The target was Gar1, an H/ACA RNA-protein complex protein from a Thermoprotei archaeon.

Target sequence: MVFCRSFLSGVDLIRLGYFIHWTPSKKILVKMTMKKLPRLGVRVINSSGRVVGKVVDVIGPVKSPYAVVKPVRRNIDLKTYEELYIKPYFRRERK

Starting antibody Fv, with heavy chain (HC) and light chain (LC) each numbered sequentially: VH: EVQLQQSGGELAKPGASVKMSCKSSGYTRTRIVIHWAKQAAGAGLEWIGYIILDVGDAAYNAAFKGKATLAADKSSSTAYMAAAALTSEDSAVYYCARHDHYGLEYWGQGTTLTVSS VL: DVLMTQAPLTLPVSLGDQASISCRSSQAVGNGNVNIYLEWYLQKPGQSPALLIYKGSNRFSGVPDRFSGSGSGTDFTLKISRVEAEDLGVYYCFQTYAEQHTFGGGTKLEIK

Computed backbone of the complex, before any changes:
């Protein structure tokens, strides 16, 4: 019963972090707040439930990483420090 | 209403360290991001960096790496900036500002640092 | 680093004049024509800076409509249609597109 709400798809979302700025290569740079590294290719969703892109890299210091997100289109409207989310790749939690 | 109250002015000797504070009070949204800027006498604004209180992580202008250290106390909504190995070139007014929906919408009153010999 | 160059450095005016302040960046501070990460701030004498314009052209709450921002890419302008005494001070542009955020050098709006 992961998504029961028709217009709110926030069930089982993990906060990826905050949008900080665009990279020189026109990717979305996210200051990560989640503890685990996201899987590459996972879709990134804004607080309104819209997909804004997918994770293509994780960079920066080990204790303070950033996610690099390829946008679904170049002109995505993002507010600085907007919260961004991911859906867990598979719901697999080892014992 | 959000207000930013900065700590009082500082007089320091060359080589010393200083730590100044910026307390956010009033209505608070869930995300608090505090930026810092330097303004030497007769000069323009120079961006130092920011800190995100939720995670406690900071980003810095390369010119201030090794000079400034940003910290936060999330429970008291207070940001701190420390500066070490002070010289007369560090004498300035230091502002904190809080980002909200549109930009740096709230500014502290400034903390004057004077480094003397 | 994105270099932000303002012109003029000093802009003497008479009250009621139109004023125009330029801000140019060494590289685009947005993606295409839509996402513009350029803000304008006014620092009145003896005061902290205050936000005037965000996203290049949007007036912040309480900012009079005599202020207008325009531009995209690397070339931005702040205009004041009829300068009032309360408009005097130093104007800064500020970009947040790049990791290294940068203020312009400032434009001082003064009488005469």
């Amino acid at each position: 019963m992961v998504f029961c709400r028709s217009f709110l798809s926030g069930v089982d979302l993990i906060r990826l972090g905050y949008f900080i700025h665009w990279t020189p290569s026109k990717k979305i740079l996210v200051k990560m707040t989640m503890k685990k590294l996201p899987r590459l290719g996972v879709r990134v969703i804004n607080s309104s439930g819209r997909v804004v892109g997918k994770v293509v890299d994780v960079i920066g210091p080990v204790k303070s990483p950033y996610a690099v997100v390829k946008p679904v289109r170049r002109n995505i409207d993002l507010k600085t420090y907007e919260e961004l989310y991911i859906k867990p790749y598979f719901r697999r939690e080892r014992k | 209403e959000v207000q930013l109250q900065q700590s009082g002015g500082e007089l320091a000797k060359p080589g010393a360290s200083v730590k100044m504070s910026c307390k956010s009070s009033g209505y608070t949204r869930t995300r608090i991001v505090i930026h810092w800027a330097k303004q030497a006498a007769g000069a323009g604004l120079e961006w130092i960096g920011y800190i995100i209180l939720d995670v406690g992580d900071a980003a810095y202008n390369a010119a201030f790496k090794g000079k400034a250290t940003l910290a936060a106390d999330k429970s008291s909504s207070t940001a701190y900036m420390a500066a070490a190995a002070l010289t007369s070139e560090d004498s300035a007014v230091y502002y904190c500002a809080r980002h909200d929906h549109y930009g740096l919408e709230y500014w502290g009153q400034g903390t004057t640092l004077t480094v003397s010999s | 680093d994105v270099l932000m160059t303002q012109a003029p450095l000093t802009l003497p005016v008479s009250l009621g004049d139109q004023a125009s302040i330029s801000c140019r960046s060494s590289q685009a501070v947005g993606n295409g024509n839509v996402n513009i990460y350029l803000e304008w701030y006014l620092q009145k004498p003896g005061q902290s800076p205050a936000l005037l314009i965000y996203k290049g052209s949007n007036r912040f709450s309480g900012v009079p409509d005599r202020f207008s921002g325009s531009g995209s890419g690397t070339d931005f302008t702040l205009k004041i249609s009829r300068v009032e005494a309360e408009d005097l001070g130093v104007y800064y542009c500020f970009q947040t597109y790049a990791e290294q955020h940068t203020f312009g050098g400032g434009t001082k709006l003064e009488i005469k």

All structures and binding effects described here were inferred by computation, not observed in experiments.

The first mutant combined HC Asp57 to Ser in CDR-H2 with LC Tyr37 to Pro in CDR-L1. The aspartate formed a salt bridge with target Lys31 and a hydrogen bond with Ser64. The tyrosine lay against target Phe19 and Trp22, hydrogen bonding to Trp22 and the Leu78 backbone. This mutant should bind less avidly than the incumbent, the best design so far. No reliable binding mode emerged, and neither substitution could be singled out.

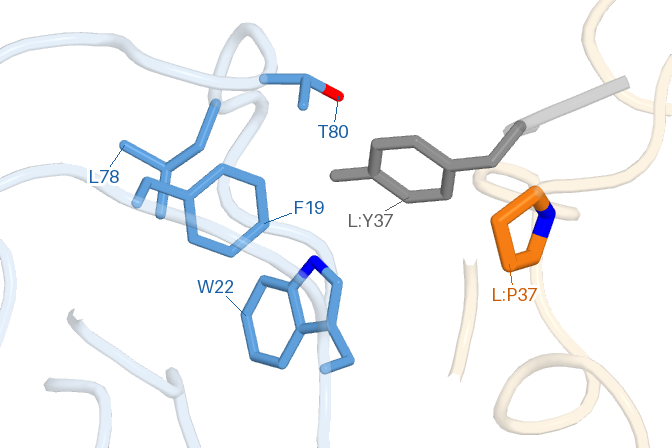
LC Tyr37 to Pro near target Phe19, Trp22 and Leu78, with the old side chain gray, the new one orange and target residues blue. Throughout, dashed lines are the polar contacts of just the one model drawn; only those that persist from model to model count as bonds in the text.

LC Tyr37 to Pro was then tried alone, removing the same ring and hydroxyl. Predicted affinity was roughly maintained, and the incumbent stayed. Proline made no consistent contact, but the antibody shifted, bringing HC Tyr50 and Asp57 to target Tyr18 and HC His101 to Lys79. These contacts may have offset the loss.

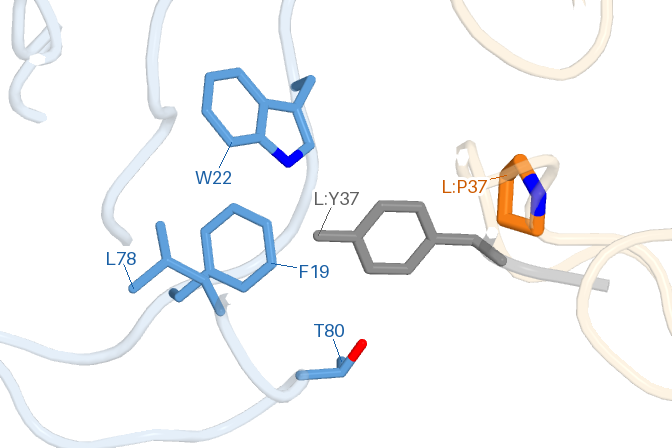
LC Tyr37 to Pro beside target Phe19, Trp22 and Leu78.

HC Val33 to Asp changed a CDR-H1 residue resting against target Tyr81. It was likely a setback for binding. The complex could not be modelled with confidence, perhaps because a carboxylate is costly to bury against an aromatic ring.

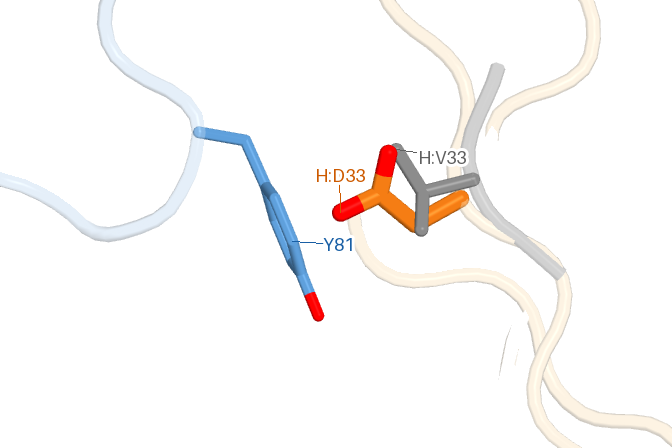
HC Val33 to Asp, overlaid on the earlier pose at target Tyr81.

Next came HC Tyr102 to Trp in CDR-H3 with LC Asn31 to Phe in CDR-L1. The tyrosine had no stable contact, while the asparagine touched target Trp22. This mutant should bind more avidly, and it became the incumbent. The tryptophan reached target Lys79, the phenylalanine covered Trp22 and Lys26, and LC Asn35 also met Trp22. Broad rings suit both an indole and lysine's hydrocarbon stem, so either substitution could have helped.

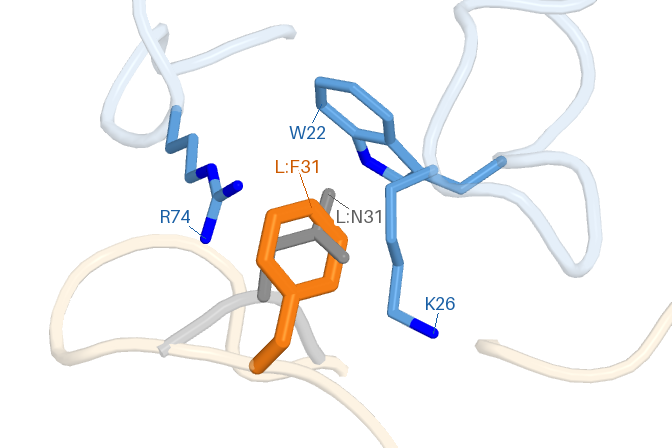
LC Asn31 to Phe near target Trp22 and Lys26.

HC Asp57 to Phe replaced the salt-bridge partner of target Lys31. Predicted affinity increased, and the substitution was carried forward. The ring lay against both Lys31 and Tyr66 on the target's strands, and LC Asn33 gained a hydrogen bond to target Asn75. Burying this surface was probably worth more than an ion pair competing with water.

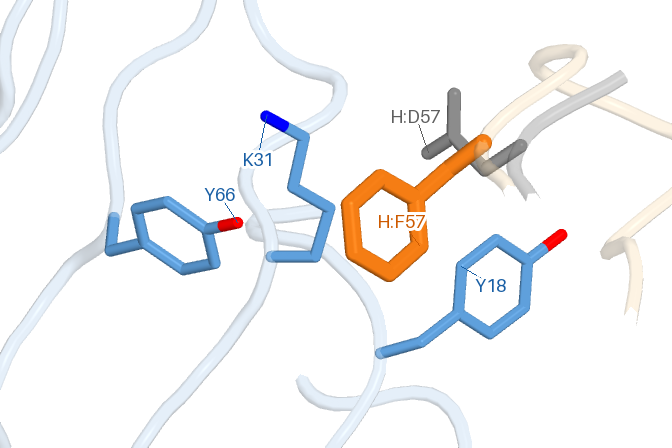
HC Asp57 to Phe by target Tyr18, Lys31 and Tyr66.

LC Tyr37 to Ser shortened the residue that touched target Trp22 and hydrogen bonded to it and the Leu78 backbone. This was likely a major setback for binding. No dependable pose was found. Serine keeps a hydroxyl, but presumably could not place it far enough out.

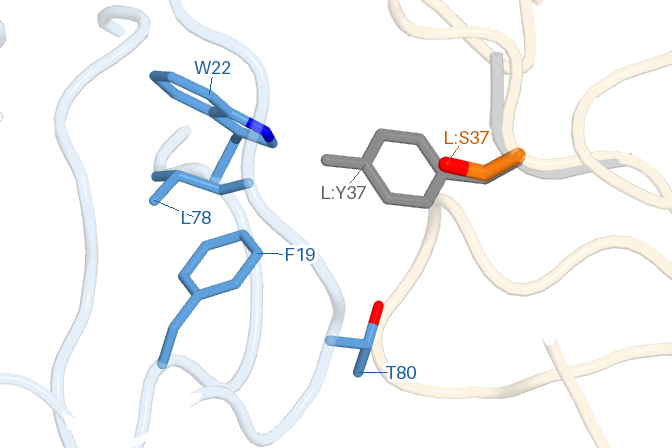
LC Tyr37 to Ser, overlaid on the earlier pose near target Trp22 and Leu78.

HC Phe57 to Ile exchanged the ring on target Lys31 and Tyr66 for a branched chain. The mutant should bind far less avidly than the incumbent. Its placement was uncertain, suggesting that hydrophobicity alone could not replace a flat aromatic face.

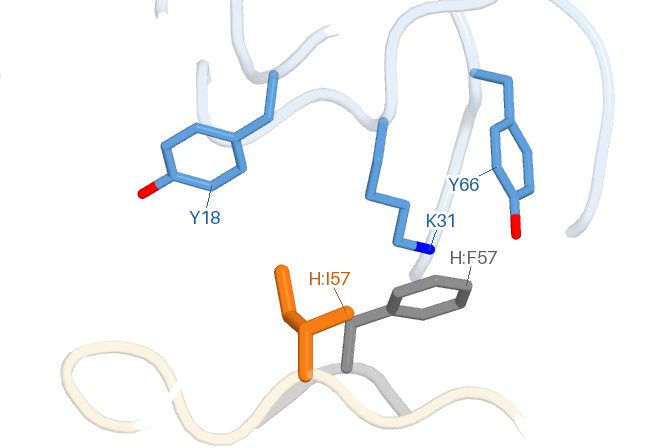
HC Phe57 to Ile near target Lys31 and Tyr66.

HC Tyr50 to Leu in CDR-H2 was paired with LC Asn35 to Ser in CDR-L1. The tyrosine contacted target Tyr81, while the asparagine touched Trp22 and hydrogen bonded to the Ile76 backbone. Modelled affinity decreased. Leucine still met Tyr81 and serine kept the backbone bond, but serine missed Trp22, and LC Asn33 lost its bond to Asn75. Either smaller side chain may have loosened the fit.

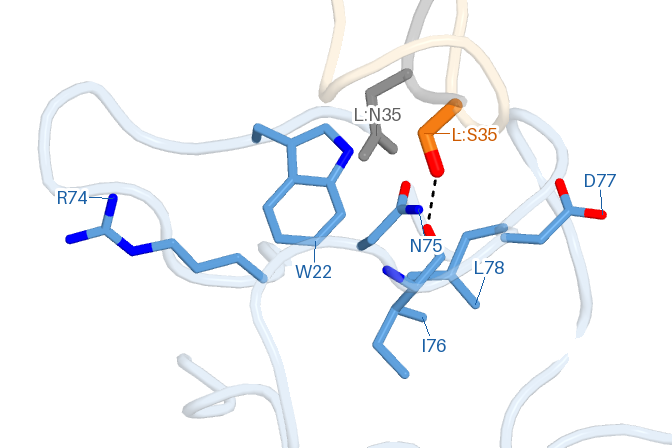
LC Asn35 to Ser between target Trp22 and the loop around Ile76.

HC Phe57 to Tyr came with LC His101 to Leu in CDR-L3. The phenylalanine sat on target Lys31 and Tyr66, and the histidine only grazed Tyr81. The pair was likely a large setback for binding. Tyrosine kept both contacts and added a hydrogen bond to Tyr66, while leucine found no lasting partner. Elsewhere, contacts with target Thr33 and Asn75 vanished, and HC Arg31 gained a salt bridge to target Glu83 but approached the like-charged Arg15. These rearrangements may have outweighed the new bonds, though the responsible substitution was unclear.

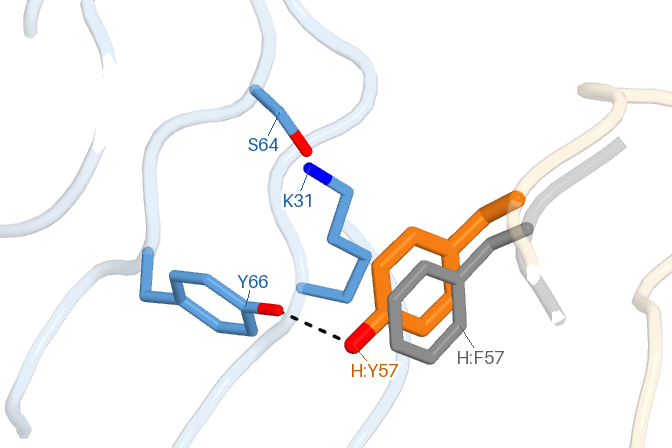
HC Phe57 to Tyr near target Lys31, Ser64 and Tyr66.

LC Tyr37 to Thr put a short, branched alcohol in place of the ring that bridged target Trp22 and the Leu78 backbone. This mutant should bind much less avidly. Like serine, threonine yielded no convincing complex and probably lacked the reach.

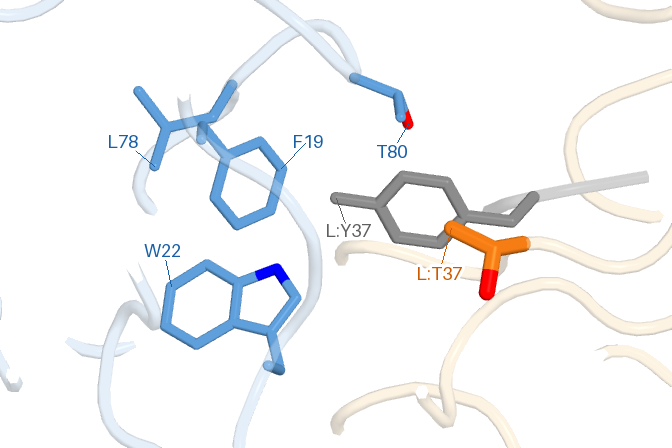
LC Tyr37 to Thr near target Phe19, Trp22 and Leu78.

LC Tyr37 to Glu offered a longer, charged side chain to the same Trp22 and Leu78 site. Predicted affinity fell sharply. The pose was again unresolved, plausibly because a carboxylate neither covers an indole well nor donates a hydrogen bond to a backbone carbonyl.

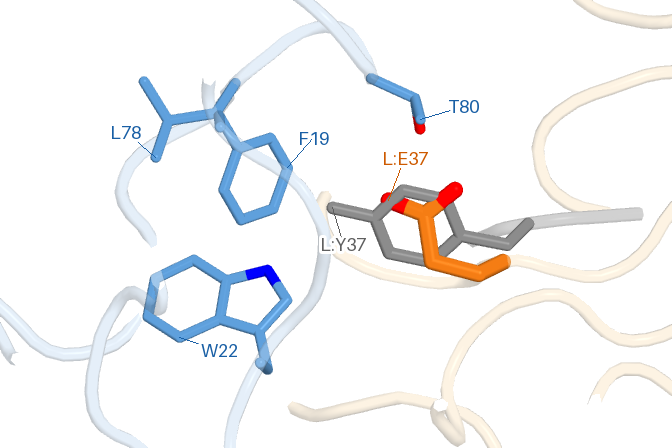
LC Tyr37 to Glu near target Phe19, Trp22 and Leu78.

LC Ala98 to Gly removed a methyl group from a CDR-L3 position with no regular target contact. It was likely a large improvement in binding, and the mutant became the incumbent. Glycine only brushed target His21, while the hydrogen bonds from LC Asn33 to Asn75 and LC Tyr37 to Leu78 disappeared. The contacts did not explain the gain, though a freer backbone may have let the loop settle.

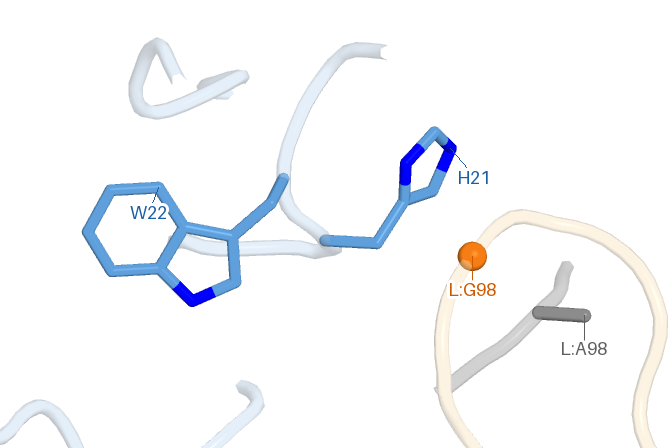
LC Ala98 to Gly near target His21 and Trp22.

LC Phe31 to Leu replaced the ring covering target Trp22 and Lys26. The mutant should bind less avidly than the incumbent. Leucine touched both residues, and LC Tyr37 regained its Leu78 bond, so the cost probably lay in a smaller, nonaromatic contact surface.

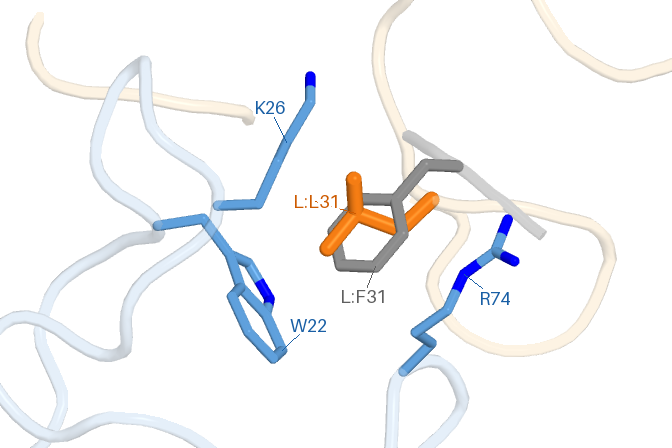
LC Phe31 to Leu beside target Trp22 and Lys26.

LC Phe31 to Gln and LC Gly98 to Thr altered that same contact with target Trp22 and Lys26, along with the faint one at His21. Computed affinity dropped steeply. Both new residues kept those partners and CDR-L1 gained contacts, though HC His99 lost target Thr80. A polar replacement for the ring, a stiffer CDR-L3 or both could have been responsible.

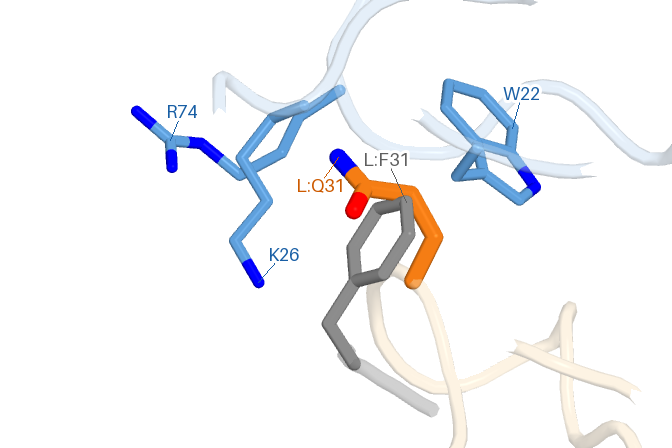
LC Phe31 to Gln beside target Trp22 and Lys26.

HC Phe57 to Asp restored the original residue in place of the ring on target Lys31 and Tyr66. It was likely a severe setback for binding. The antibody shifted, and the aspartate paired with target Arg15, which HC Asp54 released. HC Arg31 also stopped resting on Tyr18 and Tyr81. The ring had apparently helped hold the heavy chain in position.

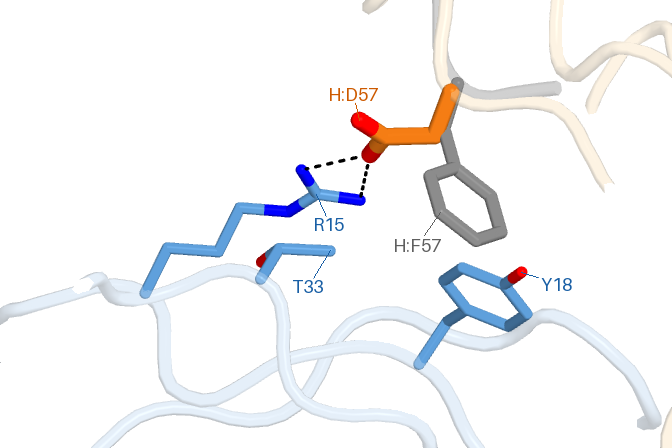
HC Phe57 to Asp near target Arg15, Tyr18 and Thr33, with the old binder overlaid on the new pose.

HC Arg31 to Met changed a CDR-H1 residue that lay along target Tyr18 and Tyr81 and hydrogen bonded to the Tyr81 backbone. This mutant should bind about as well as the incumbent, which was retained. Methionine kept both ring contacts without the bond, suggesting that arginine's long stem mattered more than its charge.

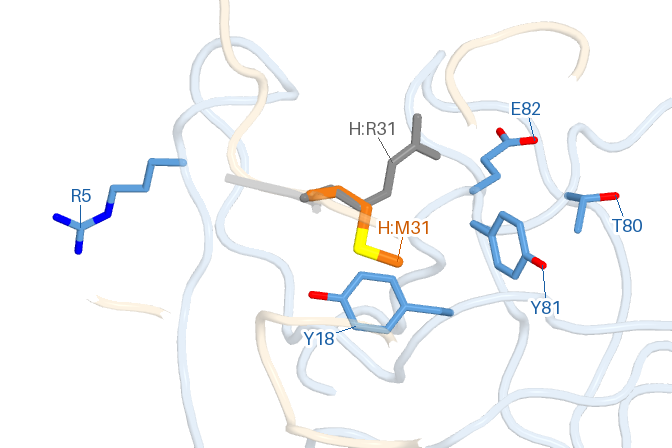
HC Arg31 to Met near target Tyr18 and Tyr81.

HC His99 to Ile in CDR-H3 was combined with LC Tyr37 to His. The histidine contacted target Thr80 and Tyr81, while the tyrosine touched and hydrogen bonded to Trp22. Predicted affinity decreased. The new LC histidine preserved both Trp22 interactions, but isoleucine held only Tyr81, and CDR-H2 lost some contact with target Tyr18 and Thr33. The cost may have arisen in the heavy chain, although the substitutions were not tested separately.

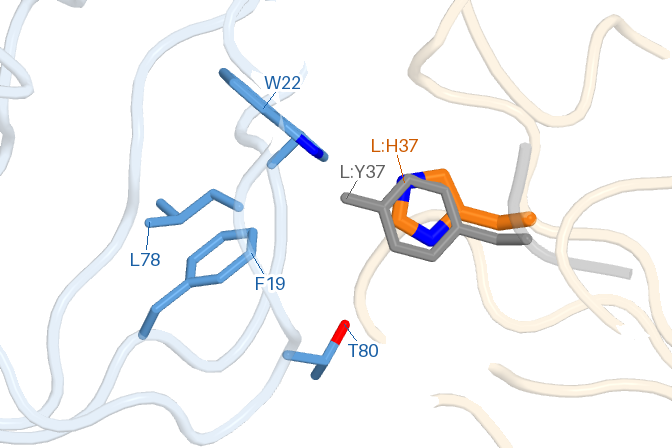
LC Tyr37 to His near target Phe19, Trp22 and Leu78.

LC Phe31 to Ser and LC Tyr97 to Asp, the latter in CDR-L3, removed two rings from target Trp22, one of which also covered Lys26. The pair was likely a setback for binding. Serine merely skimmed target Arg74 and aspartate made no persistent contact, presumably leaving Trp22 more exposed.

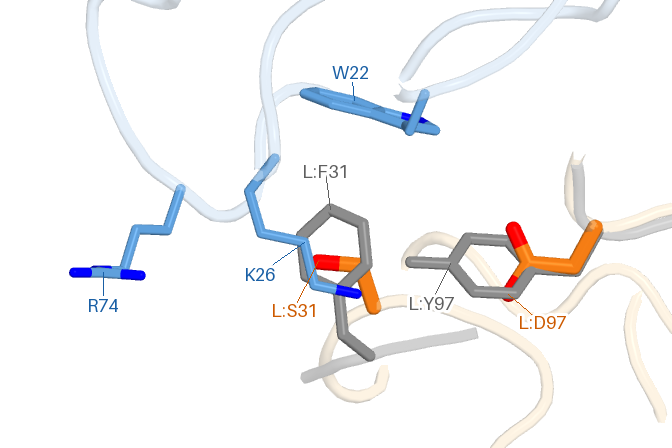
LC Phe31 to Ser and LC Tyr97 to Asp near target Trp22, Lys26 and Arg74.

The best design overall carried HC Asp57 to Phe, HC Tyr102 to Trp, LC Asn31 to Phe and LC Ala98 to Gly. It had a confidently modelled interface and was predicted to bind far more avidly than the starting antibody.

Final sequence: VH: EVQLQQSGGELAKPGASVKMSCKSSGYTRTRIVIHWAKQAAGAGLEWIGYIILDVGFAAYNAAFKGKATLAADKSSSTAYMAAAALTSEDSAVYYCARHDHWGLEYWGQGTTLTVSS VL: DVLMTQAPLTLPVSLGDQASISCRSSQAVGFGNVNIYLEWYLQKPGQSPALLIYKGSNRFSGVPDRFSGSGSGTDFTLKISRVEAEDLGVYYCFQTYGEQHTFGGGTKLEIK

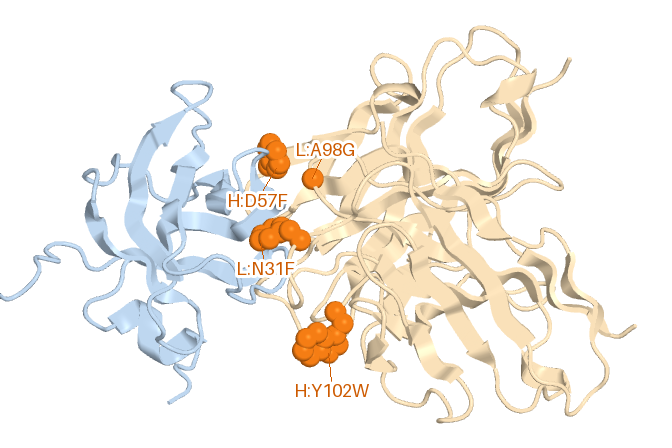
The final complex, with the target pale blue, the binder pale orange and the substituted side chains as orange spheres.

The predictions favored a binder that covers Gar1's aromatic residues and neighboring lysines. Around target Trp22, that meant rings at LC 31, 37 and 97, with Phe preferred at 31 and a hydrogen bond from Tyr at 37. Gly was favored next door at LC 98. Around target Tyr81 and Tyr18, the preferred design kept HC Val33, His35, Tyr50, Ile52 and His99, plus a long side chain, Arg or Met, at HC 31. Phe suited HC 57 against target Lys31 and Tyr66, and Trp at HC 102 reached Lys79, though its separate value was untested. Salt bridges from HC Asp54 to target Arg15 and LC Lys55 to target Asp77 remained, also untested.

The predictions disfavored Asp at HC 33, Asp or Ile at HC 57, and Leu at LC 31. Ser, Thr and Glu fared badly at LC 37, where Pro broke even only with a shifted pose in the starting antibody. Overall, they favored well-fitted aromatic surfaces over extra polar bonds.